# Nanobody variants against the anti-sigma F factor antagonist

The target was the anti-sigma F factor antagonist from Sporomusaceae.

Target sequence: MNISTSMKKGILVIRAEGDLDMHVSNQFRQTFDEALDSSGARSAVLNFQGITFVDSSGIGVILGRYKRITAQGGKMAVTNLEPQVQKLFELAGLSQIIHFFNNETEALEML

Starting nanobody, numbered sequentially along the chain: QVQLQESGGGLVQPGGSLRLSCAASGFTFSRYRMSWVRQAPGEGREWVSSISSSGGYTYYADSVKGRFTIARDNVKNTLYLLMDSLKSDDTAVYYCAKTFGYLGGRDPYTYWGQGTQVTVSS

Co-folded model of the target and the binder:
Amino acid sequence: MNISTSMKKGILVIRAEGDLDMHVSNQFRQTFDEALDSSGARSAVLNFQGITFVDSSGIGVILGRYKRITAQGGKMAVTNLEPQVQKLFELAGLSQIIHFFNNETEALEML
Amino acid sequence: QVQLQESGGGLVQPGGSLRLSCAASGFTFSRYRMSWVRQAPGEGREWVSSISSSGGYTYYADSVKGRFTIARDNVKNTLYLLMDSLKSDDTAVYYCAKTFGYLGGRDPYTYWGQGTQVTVSS
Repeated sequence: MNISTSMKKGILVIRAEGDLDMHVSNQFRQTFDEALDSSGARSAVLNFQGITFVDSSGIGVILGRYKRITAQGGKMAVTNLEPQVQKLFELAGLSQIIHFFNNETEALEML
Repeated sequence: QVQLQESGGGLVQPGGSLRLSCAASGFTFSRYRMSWVRQAPGEGREWVSSISSSGGYTYYADSVKGRFTIARDNVKNTLYLLMDSLKSDDTAVYYCAKTFGYLGGRDPYTYWGQGTQVTVSS
């Protein structure tokens, strides 16, 4: 899994590609948490343009990061989901708690 | 348009071997996890095996572990299932599948091939 991080408009932006599964969930958690700590950001945008597979471990790591963001009063969004991956996120209930946007620009404007 | 074409099924005696193939087109094969799924007569579909996009990780149902091997060729856009030590319980139509996730017993949005019949009988 390739993960990159940046700051835009005071919001942490994380871009990831590959499978979001049990093999990479710890790497994603650690990268997210370290970036959040070092940036001081309160909110995050997850650009998942390159994510082509997700399982319950991957959903769990996203929920854990959501809980961390909301505990500090921030908001979390996901962008650039492939249609089939987005439907899996919806089936998992993520659309009820996390904002979905088409791209980073829209998320940064609306978040 | 996603297209998946399975082949290599047939009639085989218990203990025998078969090699299934799946030709893929209409998508960037090397970017996606692929799976084999089977359906016995009168049964629901049963997941058999999956392989990561690069081929670096393979996954097997307990019922086939140690007997089946999944592989892929990302140059030829082909998925394989090598089946050894076949049993009568392995009789099913075998499907190649492009999958996007697996969430606690919920069916993912999956593209399927037409299937290839494997029959194991004495």

All structures, and all gains or losses in binding, were computed rather than measured.

## The CDR1 arginines and the CDR3 loop

Trial 1 introduced G101D into CDR3 of the starting nanobody, which served as the reference until a variant outranked it. This reference could not be placed reliably on the target, so the contacts of G101 were unknown. The sequence containing G101D was predicted to bind more loosely. Its placement was also uncertain, leaving the loss unexplained.

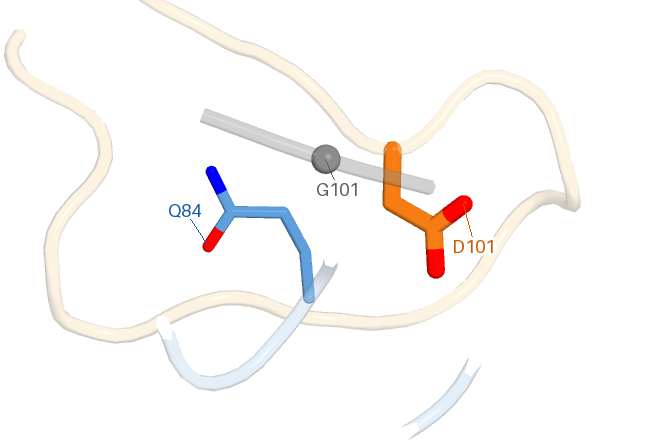
G101D near target Q84, with the old binder laid onto the new pose, the old side chain gray, the new one orange and the target blue. Each close-up shows one of several predicted models, with close polar atoms joined by dashes; only those that persist from model to model count as bonds in the text.

Trial 2 made the replacement R33M, removing a CDR1 positive charge whose partners were unresolved. Predicted affinity went down. No dependable binding geometry emerged to show why.

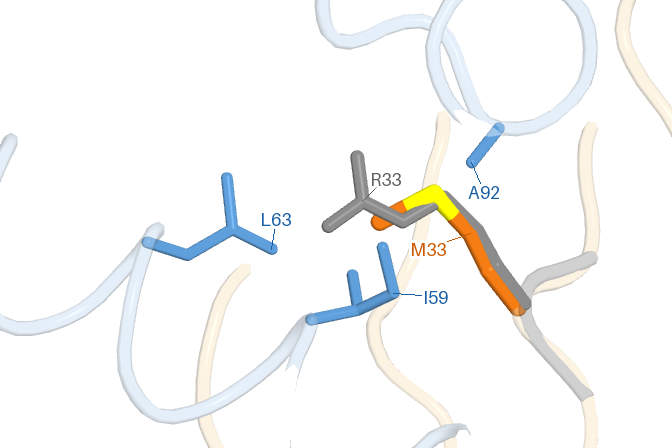
R33M with target I59, L63 and A92, the old binder laid onto the new pose.

Trial 3, F100N, exchanged a CDR3 aromatic ring of unknown contacts for a small amide. The variant's computed affinity decreased. The complex remained ill defined, so lost hydrophobic surface was only a possible cause.

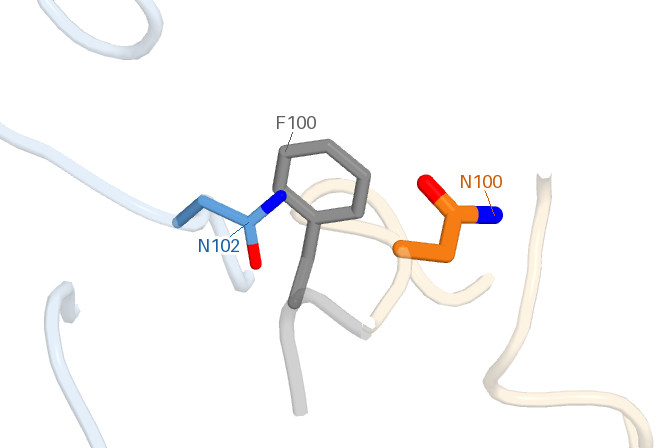
F100N with target N102, the old binder laid onto the new pose.

Trial 4 tested R31L, putting a hydrophobic side chain in place of the other CDR1 arginine, likewise without assigned partners. Modeling suggested that it loosened binding relative to the reference. No trustworthy contacts could be read for the leucine.

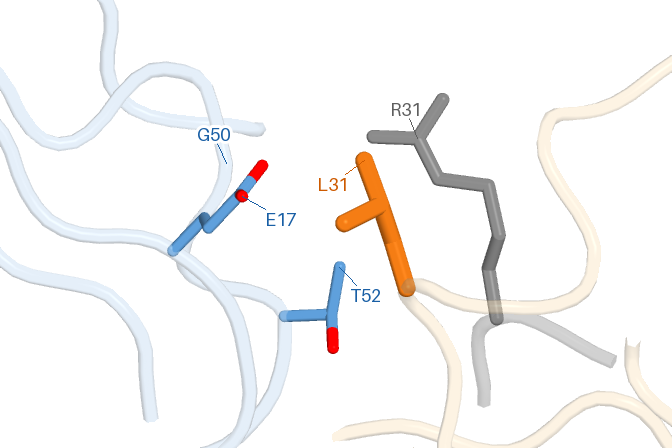
R31L with target E17, G50 and T52.

Trial 5, L103I, moved the branch point of a CDR3 side chain whose surroundings were uncertain. The sequence was predicted to bind about as tightly as before and was not carried forward. I103 lay against target D55 and L88, but these contacts brought no evident advantage.

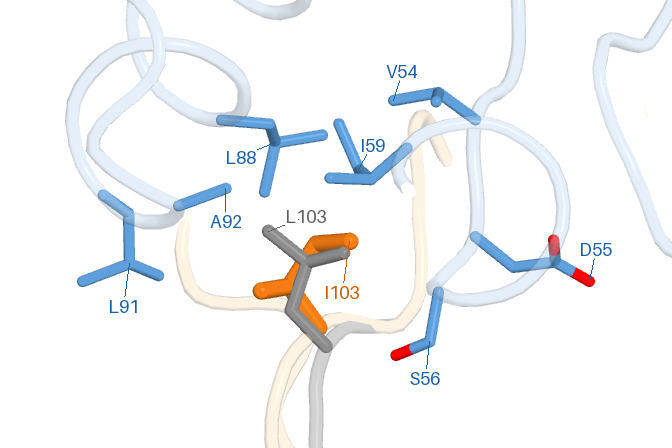
L103I with target residues including D55, S56 and L88.

Trial 6 returned to the unplaced CDR3 glycine with G101F. The affinity prediction fell, and the variant had no reliable orientation on the target. Since aspartate had also fared worse, the position may have needed glycine's small size or backbone freedom.

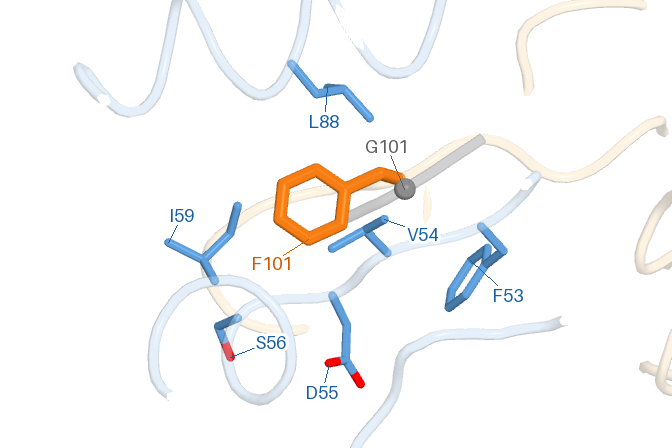
G101F with target residues including F53, V54 and L88.

Trial 7, R31S, shortened the CDR1 arginine, still of unknown contacts, to a small polar residue. The variant's predicted affinity decreased. Its binding mode was unresolved, but losses with both leucine and serine suggested that arginine's charge or reach mattered.

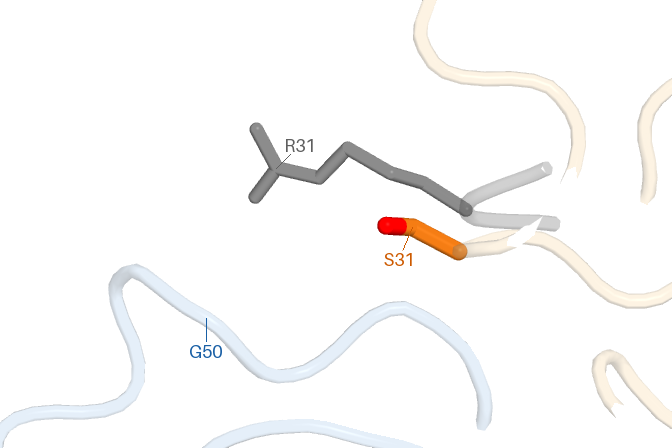
R31S with target G50.

Trial 8, D107L, replaced a CDR3 carboxylate of undetermined contacts with a hydrophobic group of similar shape. The modeled complex suggested tighter binding, and this variant became the reference. The nanobody now had a defined position, although L107 made no consistent contact with the target. Removing a negative charge may have suited a site containing several acidic residues, or the loop may have changed shape; the contacts did not settle this.

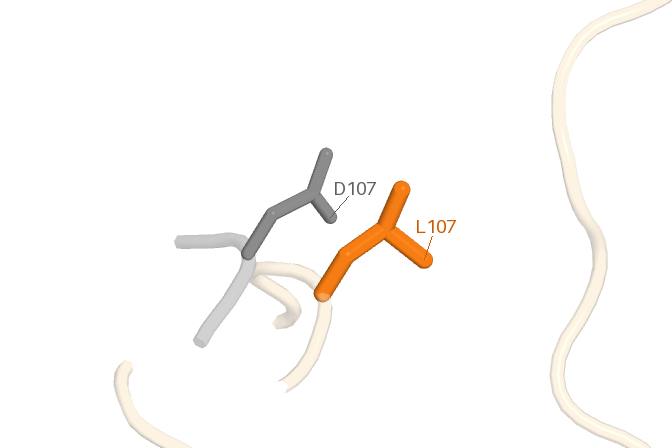
D107L, with no target residue close enough to be drawn.

## Binder Y32 and the CDR3 surface

Trial 9 made the CDR1 replacement Y32Q. The tyrosine had rested against target T52 and E82 and hydrogen-bonded to E82. The sequence containing Y32Q was predicted to bind far more loosely. It could no longer be positioned reliably, suggesting that a flexible amide could not stand in for a rigid ring bearing a hydroxyl.

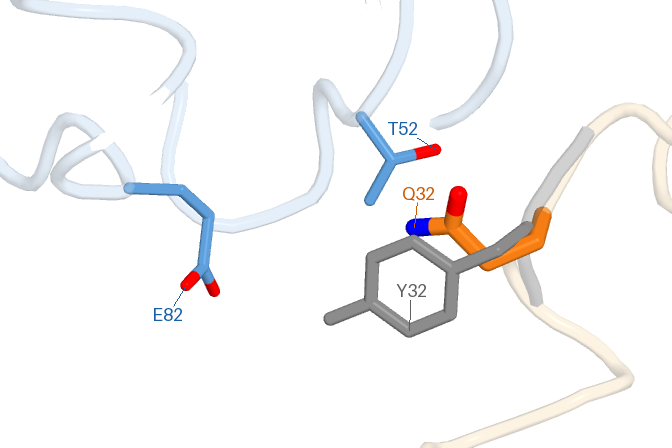
Y32Q with target T52 and E82.

Trial 10 tested F100I. The phenylalanine had packed against target Q84, while its backbone hydrogen-bonded to that of target V54. Computed affinity went down, and the binding mode again became uncertain. The smaller, β-branched isoleucine may have supported this stretch of CDR3 less well than the ring.

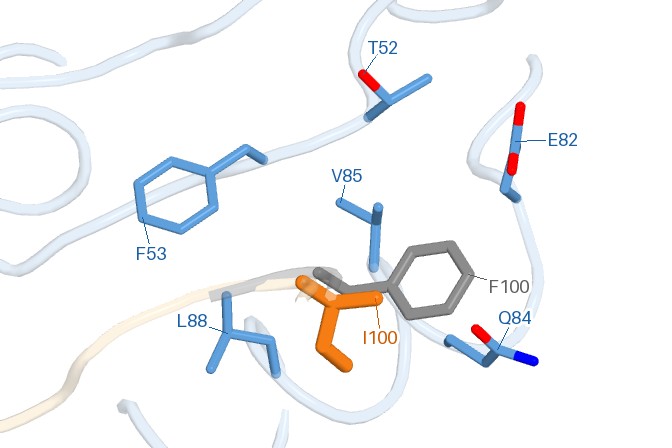
F100I with target residues including F53, Q84 and L88.

Trial 11 introduced P108L at a CDR3 proline that had no persistent target contact. The variant's predicted affinity increased, making D107L/P108L the reference. L108 packed against target L88, as did binder F100. Binder R31 gained a hydrogen bond to the backbone of target Q49, and binder Y102 a backbone pairing with target S56, while binder Y109 lost contact with target K87 and L91. Leucine probably helped cover a hydrophobic patch, and releasing proline's constraint may have let the loop settle.

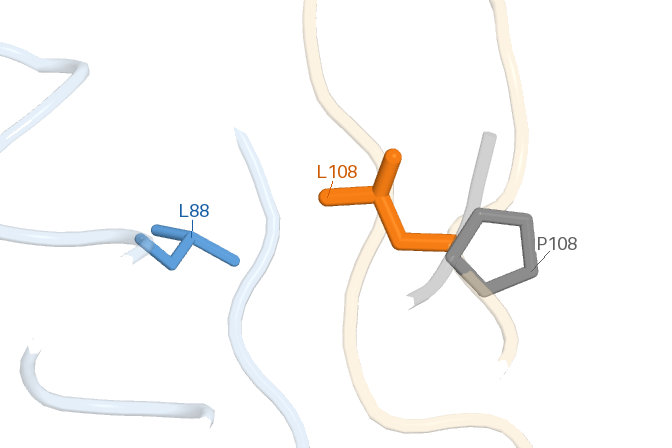
P108L with target L88.

Trial 12 tested G101S, where the glycine had only grazed target F53, V54 and L88. The modeled complex suggested looser binding than the reference. S101 hydrogen-bonded to the backbone of target V54 and touched target L88, and binder L103 reached target D55. However, binder F100 and L108 both left target L88, and binder Y102 lost its backbone bond to target V54. Even a small side chain apparently displaced its neighbors, consistent with the aspartate and phenylalanine results.

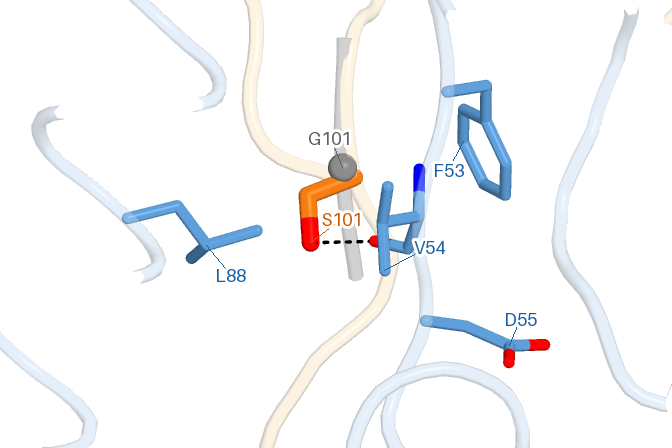
G101S with target F53, V54, D55 and L88.

Trial 13, L103M, altered a leucine that had made only glancing contact with target L88. The sequence was predicted to bind with essentially unchanged tightness, and the reference was retained. M103 reached target D55, S56, I59 and L88. The cost of ordering a flexible methionine may have offset the wider contact; as with isoleucine, a similar hydrophobic residue made little difference.

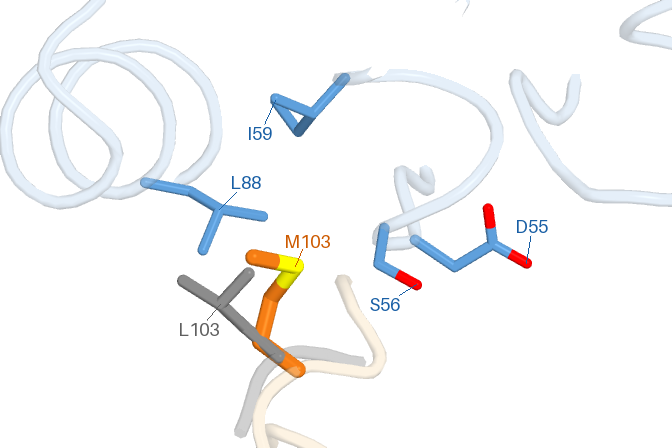
L103M with target D55, S56, I59 and L88.

Trial 14, Y32V, put a short aliphatic residue in place of the tyrosine that engaged target T52 and E82. Predicted affinity dropped sharply. V32 made no lasting contact, and binder R31 lost its salt bridge to target E82 and its hydrogen bond to target Q49, pairing instead with target E17. Together with Y32Q, this implied that the tyrosine both gripped the target and helped position CDR1.

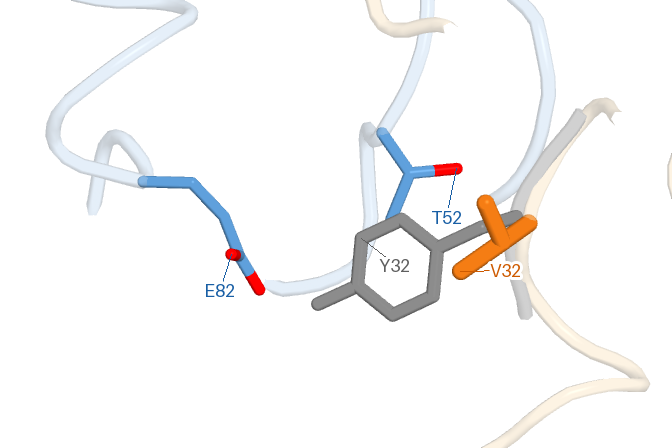
Y32V with target T52 and E82.

## CDR2 and the flanks of CDR3

Trial 15 combined F100V/T110D. F100 had contacted target Q84 and L88 and paired with the backbone of target V54, while T110 had leaned on target Q84. The variant's computed affinity decreased. V100 kept the same partners, D110 barely reached target Q84, and binder R31 and Y32 lost, respectively, the hydrogen bond to target Q49 and the packing against target E82. A poorer fit by valine would agree with F100I, but the two replacements were not separated.

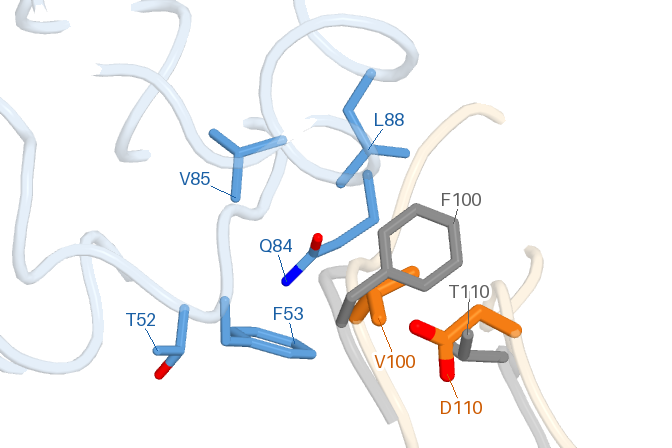
F100V/T110D with target residues including Q84, V85 and L88.

Trial 16 combined S52G/T110D. S52, in CDR2, had lightly brushed target D19, and T110 had packed against target Q84. The modeled complex suggested that the pair tightened binding, and both replacements entered the reference. G52 had no stable contact and D110 only skimmed target Q84, so the contacts did not explain the gain. Neither replacement could be credited alone, although the result made F100V the likelier liability in the preceding trial.

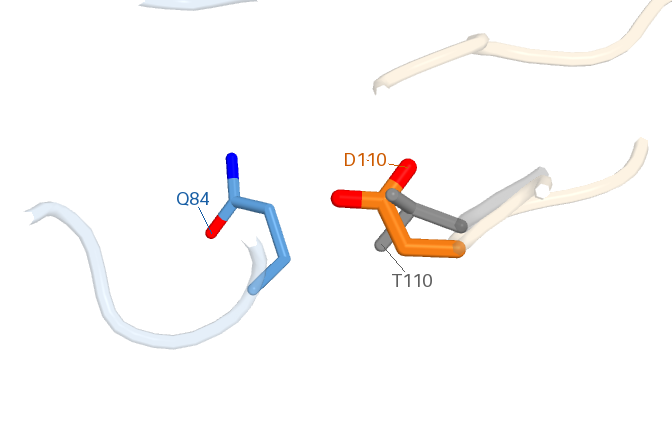
T110D with target Q84.

Trial 17, F100D/Y102E, made two CDR3 aromatics acidic. Both had formed backbone hydrogen bonds to target V54, and Y102 another to target S56. F100 had packed against target Q84 and L88, and Y102 against target D55. The sequence was predicted to bind far more loosely. The backbone pairing survived, and E102 added hydrogen bonds to target S56, but D100 lost target L88 and E102 sat beside the negatively charged target D55. Charge repulsion and lost hydrophobic packing were plausible causes, in unknown proportions.

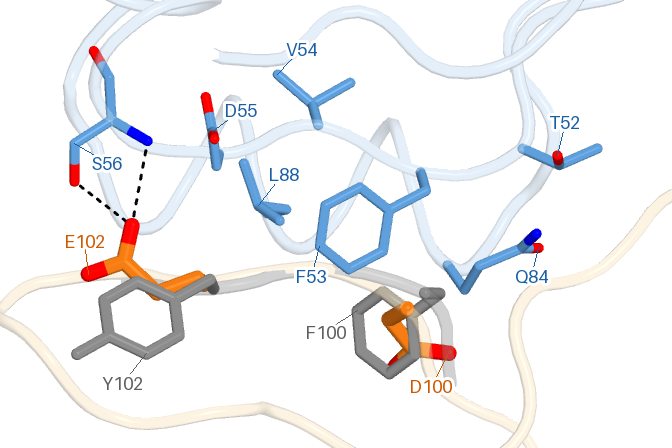
F100D/Y102E with target residues including V54, D55, S56, Q84 and L88.

Trial 18, T99Q, lengthened a CDR3 residue that had rested on target F53. The affinity prediction went down. Q99 still touched target F53, but binder L107 lost the contact it had by then formed with that ring, while binder L103 gained contacts with target S56 and L88. The longer side chain may have crowded the loop out of its previous arrangement.

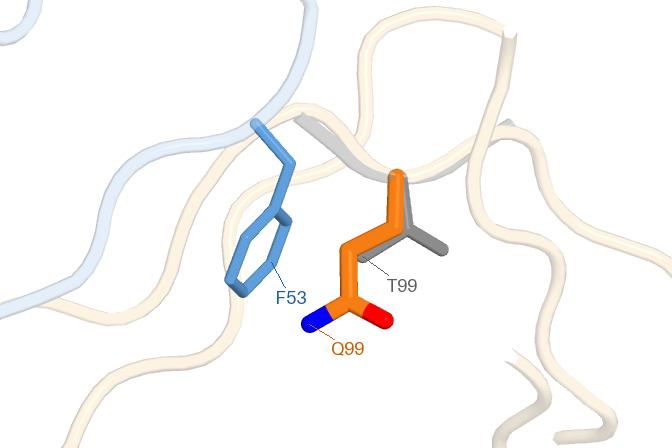
T99Q with target F53.

## The interface as a whole

The best design was S52G/D107L/P108L/T110D, from trial 16. It ranked far above the start and had a confidently predicted interface.

Final sequence: QVQLQESGGGLVQPGGSLRLSCAASGFTFSRYRMSWVRQAPGEGREWVSSIGSSGGYTYYADSVKGRFTIARDNVKNTLYLLMDSLKSDDTAVYYCAKTFGYLGGRLLYDYWGQGTQVTVSS

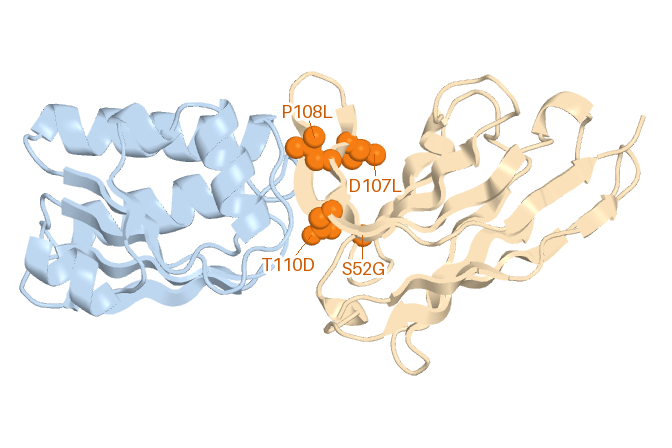
The final complex, with the target pale blue, the binder pale orange and side chains that differ from the start shown as orange spheres.

The predictions favored a CDR3 that paired its backbone with target V54 and S56, using aromatic residues at binder positions 100 and 102 and glycine between them. Around this segment, compact T99 and hydrophobic L107 covered target F53, while binder F100 and L108 covered target L88. Binder position 103 tolerated leucine, isoleucine or methionine, and G52 and D110 were favored as a pair.

In CDR1, the predictions favored tyrosine at position 32, against target T52 and E82, flanked by arginines. In the final model, binder R31 formed a salt bridge with target E82, and binder R33 with target D19 and D21. The CDR2 residues Y57 and Y59 engaged target H23 but were never varied.

The predictions disfavored removing the CDR1 charges, replacing the rings at binder positions 32 or 100, adding a side chain at 101, lengthening 99 to glutamine, or making 100 and 102 both acidic. Additional contacts alone did not ensure tighter predicted binding, particularly when they came at the expense of existing packing on target F53 or L88.